A binder at this site must satisfy two kinds of chemistry at once: exposed aliphatic and aromatic side chains, which gain from being shielded from water, and neighbouring charged groups, which are costly to bury without a partner. The target is a bacterial RiboL-PSP-HEPN domain-containing protein, and the binder is a 90-residue minibinder. All structures and outcomes here are model predictions, untested by experiment.

Target sequence: MKVRSLDELENIISREYSWRRKELTNIKNLTLSSRSHIKTTLLKSSLTLLYSHWEGFVKKASIAYCEYLNFQGLCYQDLTQNFHVCALINEFQGQYPPRNFKSSFGIVTGKSLRLSEKLKIDSERYIDTQSNLNSEVLKELTQKLGISYSAYELKENLIDERFLGLRNAISHGEYRCIEEEDFIDLYEEITSLIETFKNQISNSAILKEYLADNKPAV

Starting design, the initial running best: GETPEEKAARRKRMRQIITIAQAFLLYNFFQIRRSGGGGLTKAEKKEKALELKEEYRDELTDYLKEKFGDPEDVEELVDEEFDPNDEVLQ

Modelled complex:
């Protein structure tokens, strides 16, 4: 996927958001207008689709952002700290790095510091929603992208206990009754989070929040 | 005897080393978060991450003192520059 410009990034994100919101609106309206046992089935289907678009949008928007950054001709030394992890991941090529400081640091100081090299993100490897986009996975993702997690801090129980708890039960074939009111509340909350994430990616690209702030020249 | 230019070059090299140490620490925070499928609670992951941060800070400081001398300047620079951006500690 080539994302060469801010316009191309905005187009990809807008297109991904639009078709997913259209599907969610359609199945919500069908579910809310249904009755009896059909509504019970549609509530489960709607929750499953809601999760699919939660994970799917966050993953696609994140990958598009990484591909955009890959085309901007950026050097690691000019980037925020989170992207220095990319340099290490590339350096180790998926090998298991030592965890203790002395072993890890001896290896790295014996190799050239790569911060003068151009950013290269393997977006499909770097962006991993783990088929379970809970608050911890989301937090790691925002850290990897250099965007703030603060919008999600008060939503962790919503994401982990209410949303993913129901999704996991349904995905494992467990019998679960979903109340319409609970679905409506989840729908509104999760679609709001999807839009928040969309806006964060767009704003980060527009404001160049990937560049290191206020690092002194030395 | 050290000139201002020599001090600036020494601190620049130390900043590069601190940057690498922070990247390693952040990578390990990601690994701690991922290995949580191995039975660690959120609080246990946070405690493990705090312990690792302190270990890295202490060993980084010792390494810089041994390599560059001037232990008070090293501690000042580490206090100023070693600030890993990691929300796992929140």
């Amino acid at each position: 996927m080539k994302v060469r410009s801010l316009d191309e990034l905005e187009n990809i994100i807008s297109r991904e958001y639009s078709w997913r919101r259209k599907e969610l609106t359609n199945i919500k309206n069908l579910t809310l207008s249904s009755r009896s046992h059909i509504k019970t089935t549609l509530l489960k289907s709607s929750l499953t689709l809601l999760y699919s678009h939660w994970e799917g949008f966050v993953k696609k928007a994140s990958i598009a952002y990484c591909e955009y950054l890959n085309f901007q001709g950026l050097c690691y030394q000019d980037l925020t700290q989170n992207f220095h992890v990319c340099a290490l991941i590339n350096e180790f090529q998926g090998q298991y790095p030592p965890r203790n400081f002395k072993s890890s640091f001896g290896i790295v100081t014996g190799k050239s510091l790569r911060l003068s090299e151009k950013l290269k993100i393997d977006s499909e490897r770097y962006i991993d929603t783990q088929s379970n986009l809970n608050s911890e996975v989301l937090k790691e993702l925002t850290q990897k992208l250099g965007i703030s997690y603060s919008a999600y801090e008060l939503k962790e129980n919503l994401i982990d206990e209410r949303f993913l708890g129901l999704r996991n039960a349904i995905s494992h074939g467990e019998y679960r009754c979903i109340e319409e009111e609970d679905f409506i509340d989840l729908y509104e909350e999760i679609t709001s989070l999807i839009e928040t994430f969309k806006n964060q990616i767009s704003n980060s690209a527009i404001l160049k929040e990937y560049l290191a702030d206020n690092k002194p020249a030395v | 005897g050290e000139t201002p230019e020599e001090k600036a070059a020494r601190r620049k090299r130390m900043r590069q080393i601190i940057t690498i140490a922070q990247a390693f620490l952040l990578y390990n925070f990601f690994q701690i978060r991922r290995s949580g499928g191995g039975g660690l609670t959120k609080a246990e992951k946070k405690e493990k991450a705090l312990e690792l941060k302190e270990e890295y800070r202490d060993e980084l400081t010792d390494y810089l003192k041994e390599k560059f001398g001037d232990p008070e300047d090293v501690e000042e620079l580490v206090d100023e520059e070693f600030d890993p951006n990691d929300e796992v500690l929140q």

Trial 1 changes Q to A at position 31 in the binder's first helix, where the glutamine has no steady target contact. Set against the running best, the variant is predicted to be a stronger binder. A31 packs against target Y96, and binder Y27 gains a hydrogen bond to the backbone of target Q95. The smaller side chain probably lets the helix settle against this loop. A31 is kept.

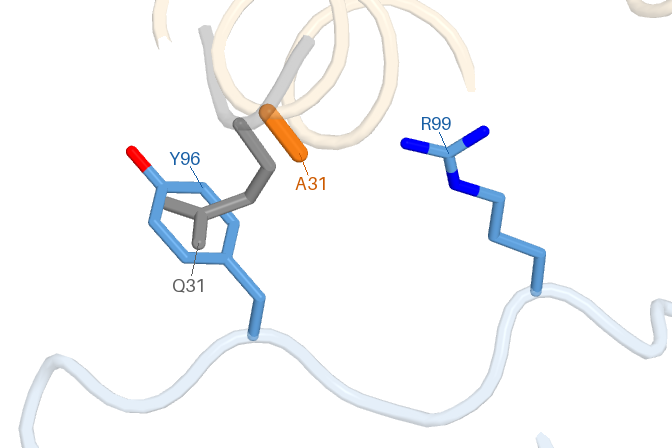
Q to A at position 31 near target Y96 and R99, with the old side chain gray, the new one orange and target residues blue. The close-ups each come from a single predicted structure, whose polar contacts are dashed; the text counts only contacts that most of the models share.

Trial 2 changes F to K at position 30. The phenylalanine rests against target V85, E140, Q143 and K144. Predicted binding strength is far lower than for the running best. The variant has no reliable docked position, plausibly because a flexible cation beside target K144 replaces a broad nonpolar ring. F30 stays.

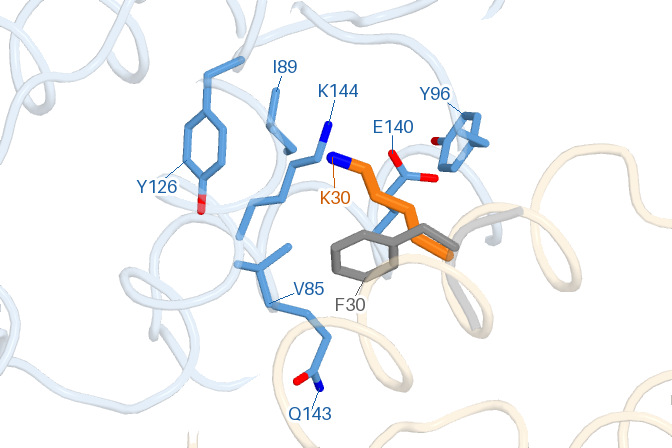
F to K at position 30, overlaid on the earlier pose, near target V85, E140, Q143 and K144.

Trial 3 changes A to R at position 21 and Y to F at position 27. The alanine touches target F101 and F105, while the tyrosine lies among target V85, L88, I89, F92, Y96 and P97 and hydrogen-bonds to the Q95 backbone. The variant is expected to bind much less tightly than the running best. No dependable pose emerges. Arginine may crowd the target's rings, and phenylalanine lacks the bonding hydroxyl; either could be responsible, and both are dropped.

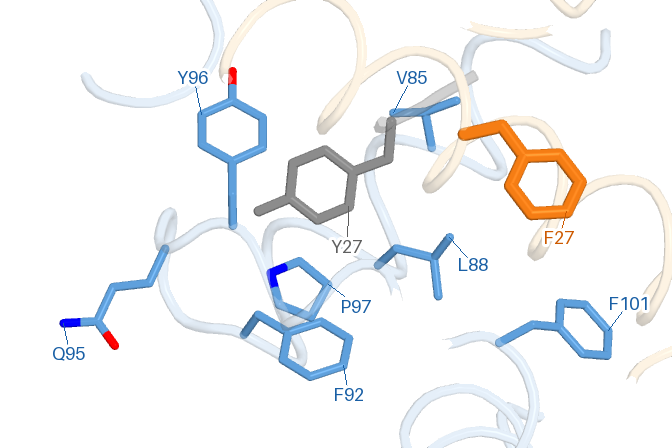
Y to F at position 27, overlaid on the earlier pose, near target L88, Q95, Y96 and P97.

Trial 4 changes A to Q at position 23, which touches target H84 and V85, and F to V at position 30, whose ring spans target V85 to K144. Against the running best, this is a far weaker binder in the prediction, and its placement is uncertain. Glutamine may be too long and valine too short, but their effects cannot be separated. Neither is kept.

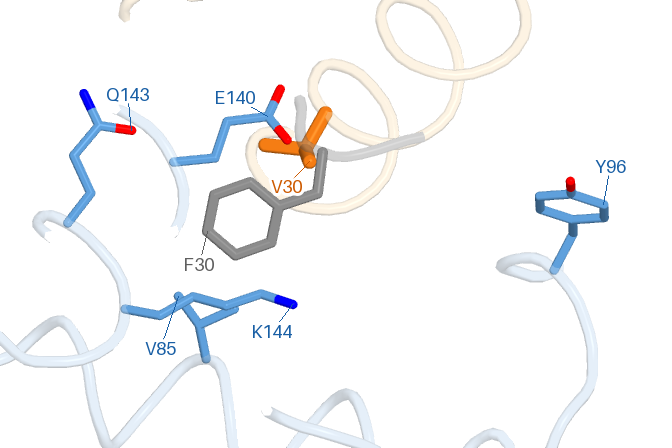
F to V at position 30, with target V85, E140, Q143 and K144.

Trial 5 changes A to R at position 23, again beside target H84 and V85, and K to N at position 45, a second-helix lysine salt-bridged to target E136. Modelled binding strength falls far below that of the running best, with no trustworthy pose. Crowding at 23, a lost charge pair at 45, or both could explain it. The pair is discarded.

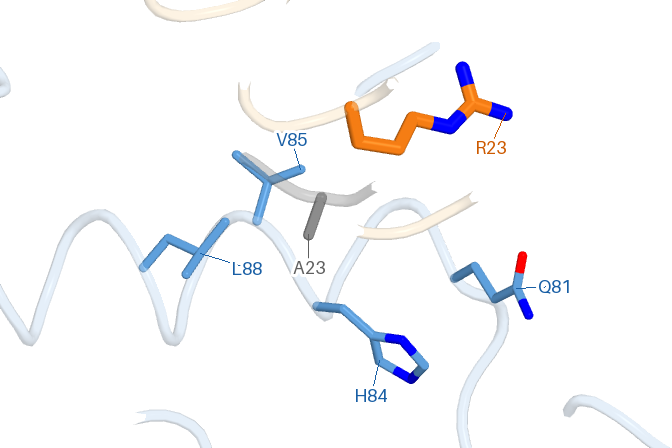
A to R at position 23, with target Q81, H84, V85 and L88.

Trial 6 changes F to L at position 24, which contacts target L88, P97 and S104, and K to E at position 48, which sits near the like charge of target R99. By the prediction, the variant should bind much more tightly than the running best. L24 keeps the old contacts and adds target F92, F105 and V108, while E48 forms a salt bridge with R99. A better nonpolar fit and repulsion turned to attraction may both contribute. Both substitutions are carried forward.

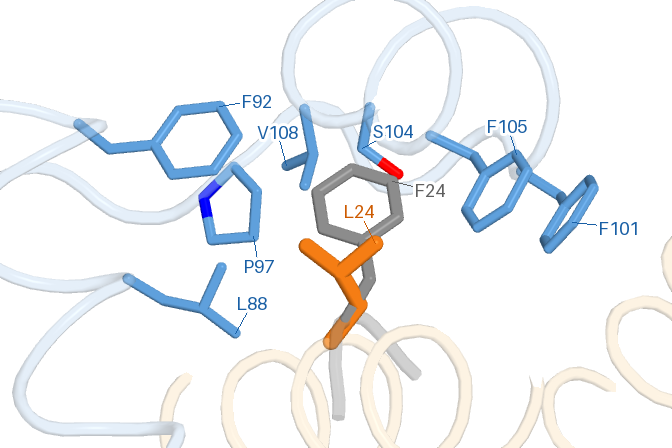
F to L at position 24, among target L88, F92, P97, S104, F105 and V108.

Trial 7 changes T to S at position 19, where threonine leans on target Q81 and H84. The variant is predicted to be roughly equivalent to the running best. Serine hydrogen-bonds to H84, perhaps making up for the lost packing. T19 remains.

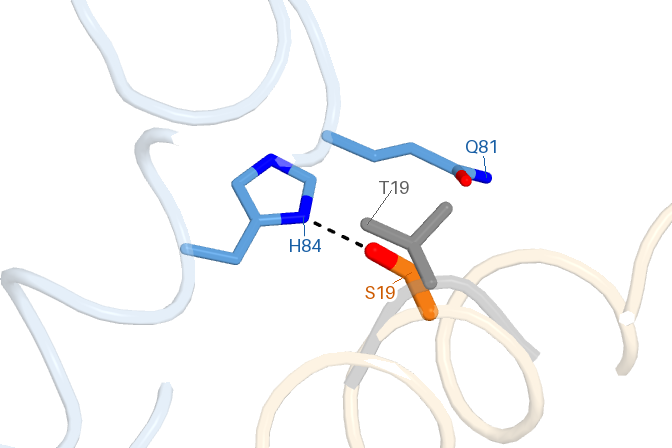
T to S at position 19, beside target Q81 and H84.

Trial 8 changes Q to K at position 22, which touches target Q81, and V to L at position 88, in the binder's terminal loop, whose backbone hydrogen-bonds to target Q143. Computed binding strength seems higher than for the running best. K22 still touches Q81, and binder L88 keeps the backbone bond while packing against target Q81, N82 and Q143. Leucine's longer reach is a plausible cause, though lysine may help too. Both are kept.

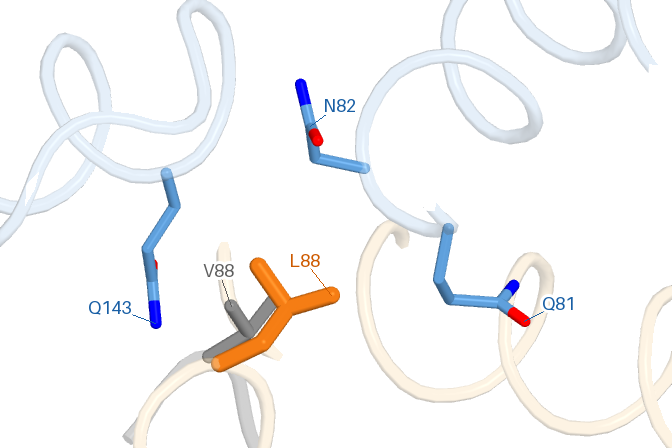
V to L at position 88, with target Q81, N82 and Q143.

Trial 9 changes E to K at position 59, a second-helix residue lying against target F101. The variant is expected to bind about as well as the running best. Lysine touches the same ring, suggesting that this contact depends little on charge. E59 stays.

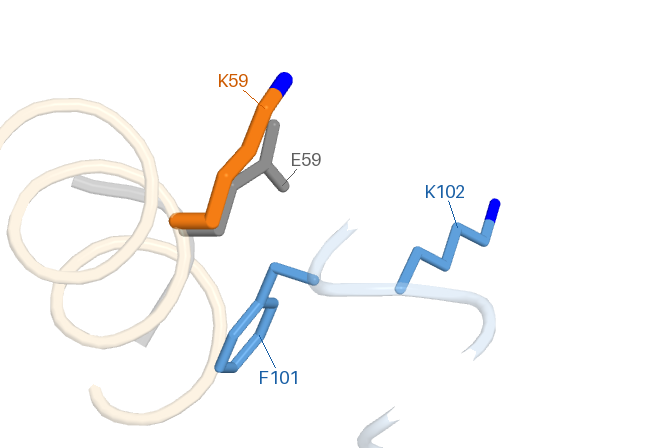
E to K at position 59, near target F101 and K102.

Trial 10 changes L to E at position 50, a second-helix residue without a lasting target contact. Set against the running best, the variant is modelled as an equivalent binder. Glutamate also stays clear of the target, which probably explains the indifference. L50 is retained.

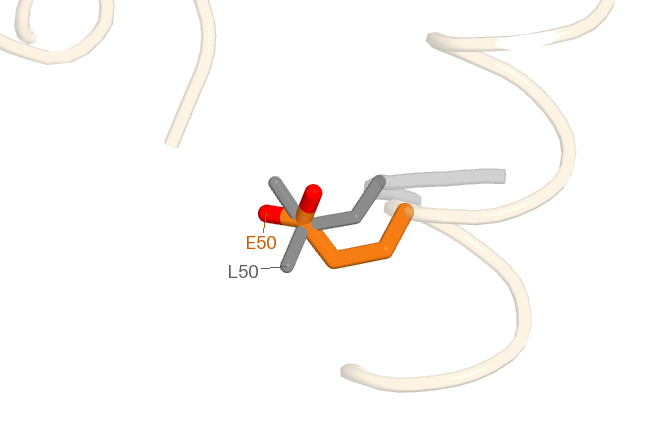
L to E at position 50, with no target residue close enough to draw.

Trial 11 changes K to R at position 12, which makes no steady contact, and A to V at position 23, now against target H84 and L88. Predicted binding strength is about level with the running best. R12 remains uninvolved, while V23 additionally reaches target V85 and L113. Position 23 apparently has room for a small branched group, without clear benefit. Neither is adopted.

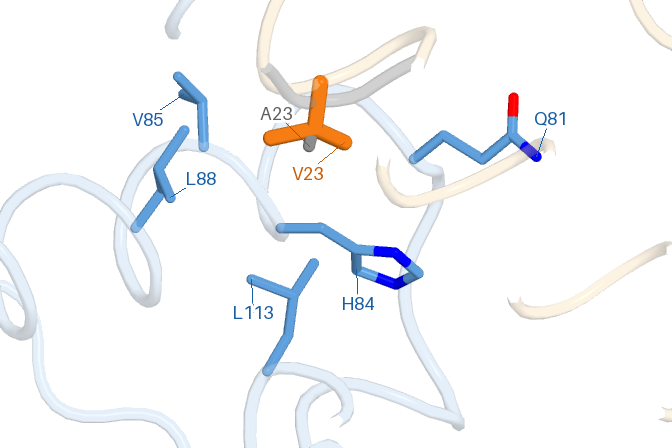
A to V at position 23, with target H84, V85, L88 and L113.

Trial 12 changes F to A at position 30, removing the ring from target V85, E140, Q143 and K144, and E to V at position 59, beside target F101. The prediction is for much looser binding than with the running best. A30 only grazes target Y96 and E140, whereas V59 keeps F101 and adds K102. Given trial 2, the missing ring is the likelier cause, though it is not isolated here. Both are dropped.

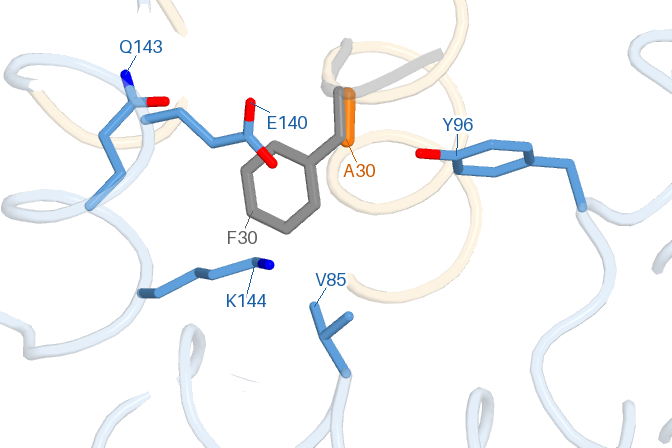
F to A at position 30, with target V85, Y96, E140, Q143 and K144.

Trial 13 changes F to L at position 30, in that same patch, and R to A at position 34. The arginine forms salt bridges with target D128 and E140, hydrogen-bonds to Y96 and touches Q130, despite lying near K144. Against the running best, the variant is a weaker predicted binder. L30 holds E140 and K144 but loses V85 and Q143, and A34 merely touches Y96. Leucine may partly replace the ring, but its effect is entangled with the lost salt bridges. Neither is kept.

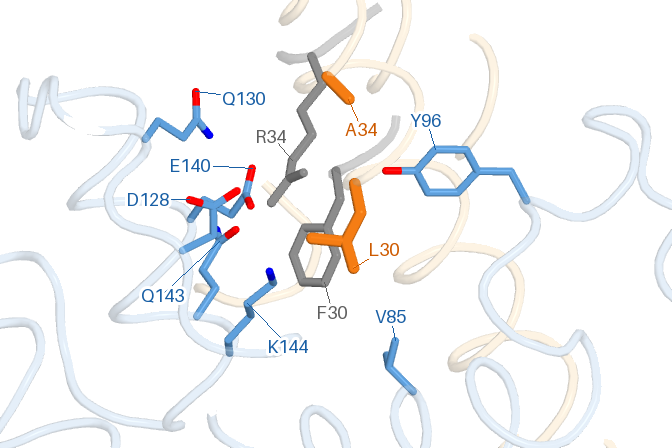
F to L at position 30 and R to A at position 34, with target V85, Y96, D128, E140 and K144.

Trial 14 changes Y to T at position 56. This second-helix tyrosine packs against target N100 and F101 and hydrogen-bonds to S104 and the R99 backbone. Modelled binding strength seems level with the running best. Threonine retains only the F101 contact, so the hydrogen bonds appear dispensable, perhaps offset by a new one from the backbone of binder A31 to target R99. Y56 stays.

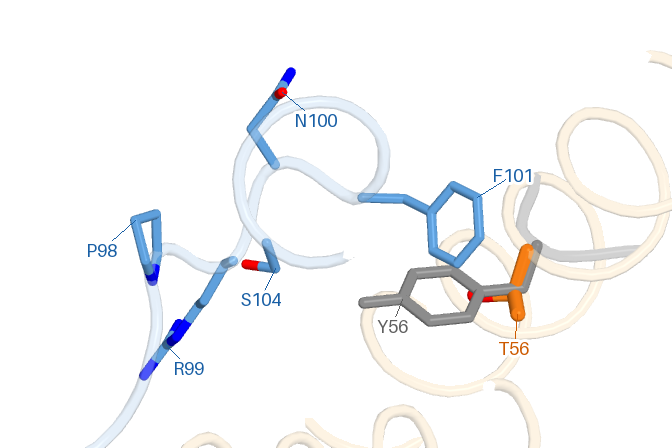
Y to T at position 56, near target R99, N100, F101 and S104.

Trial 15 changes Y to V at position 56, along target R99 to S104, and L to G at position 88, which contacts target Q81, N82 and Q143. The variant is expected to bind far less tightly than the running best. V56 keeps F101, but G88 hardly reaches Q143, and the binder's E87 and Q90 lose contacts with target S148 and Q143 respectively. Since the similarly sized threonine is tolerated at 56, a glycine-loosened loop is the likelier explanation, though unproven. Both are dropped.

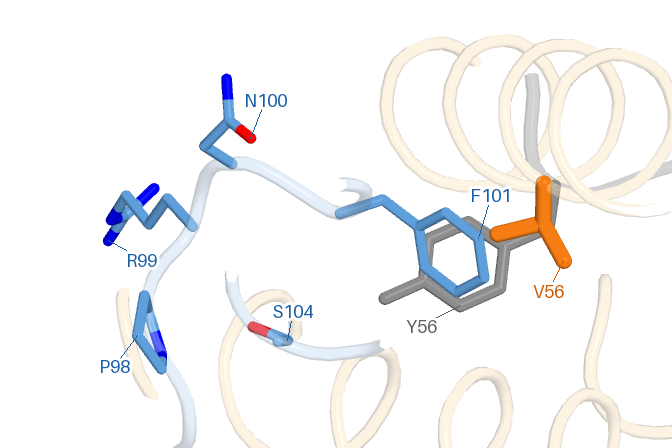
Y to V at position 56, near target R99, N100, F101 and S104.

The best design overall comes from trial 8 and carries K22, L24, A31, E48 and L88. It is predicted to bind far better than the starting design, with a confidently modelled interface.

Final sequence: GETPEEKAARRKRMRQIITIAKALLLYNFFAIRRSGGGGLTKAEKKEEALELKEEYRDELTDYLKEKFGDPEDVEELVDEEFDPNDELLQ

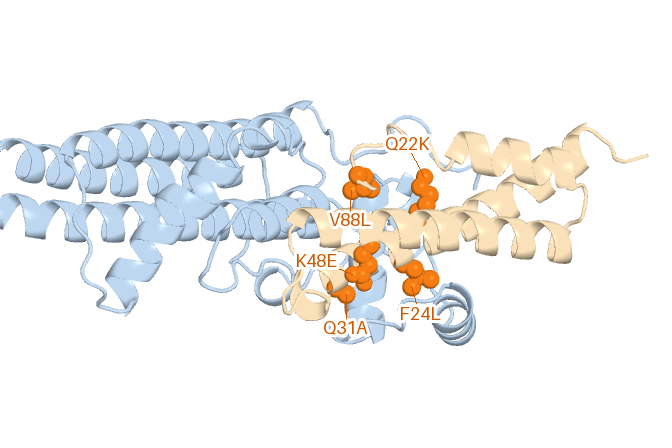
The final complex, with the target pale blue, the binder pale orange and side chains that differ from the start as orange spheres.

For this target, the predictions favor a first helix that carries the interface with nonpolar side chains: phenylalanine at 30 against target V85 and the E140 to K144 stretch, leucine at 24 in the patch around target L88 and F105, tyrosine at 27 by the target's Q95 backbone, and small residues at 21, 23 and 31. Around this core, they favor complementary charges, with binder R34 facing target D128 and E140, binder K45 facing E136 and binder E48 facing R99, plus a leucine at 88 to secure the binder's loop. Apart from positions 30 and 31, these preferences rest on paired substitutions. Binder positions 12, 19, 50, 56 and 59 tolerate at least some change. The predictions argue against replacing F30 and, less certainly, against long polar side chains at 21 or 23 and glycine at 88.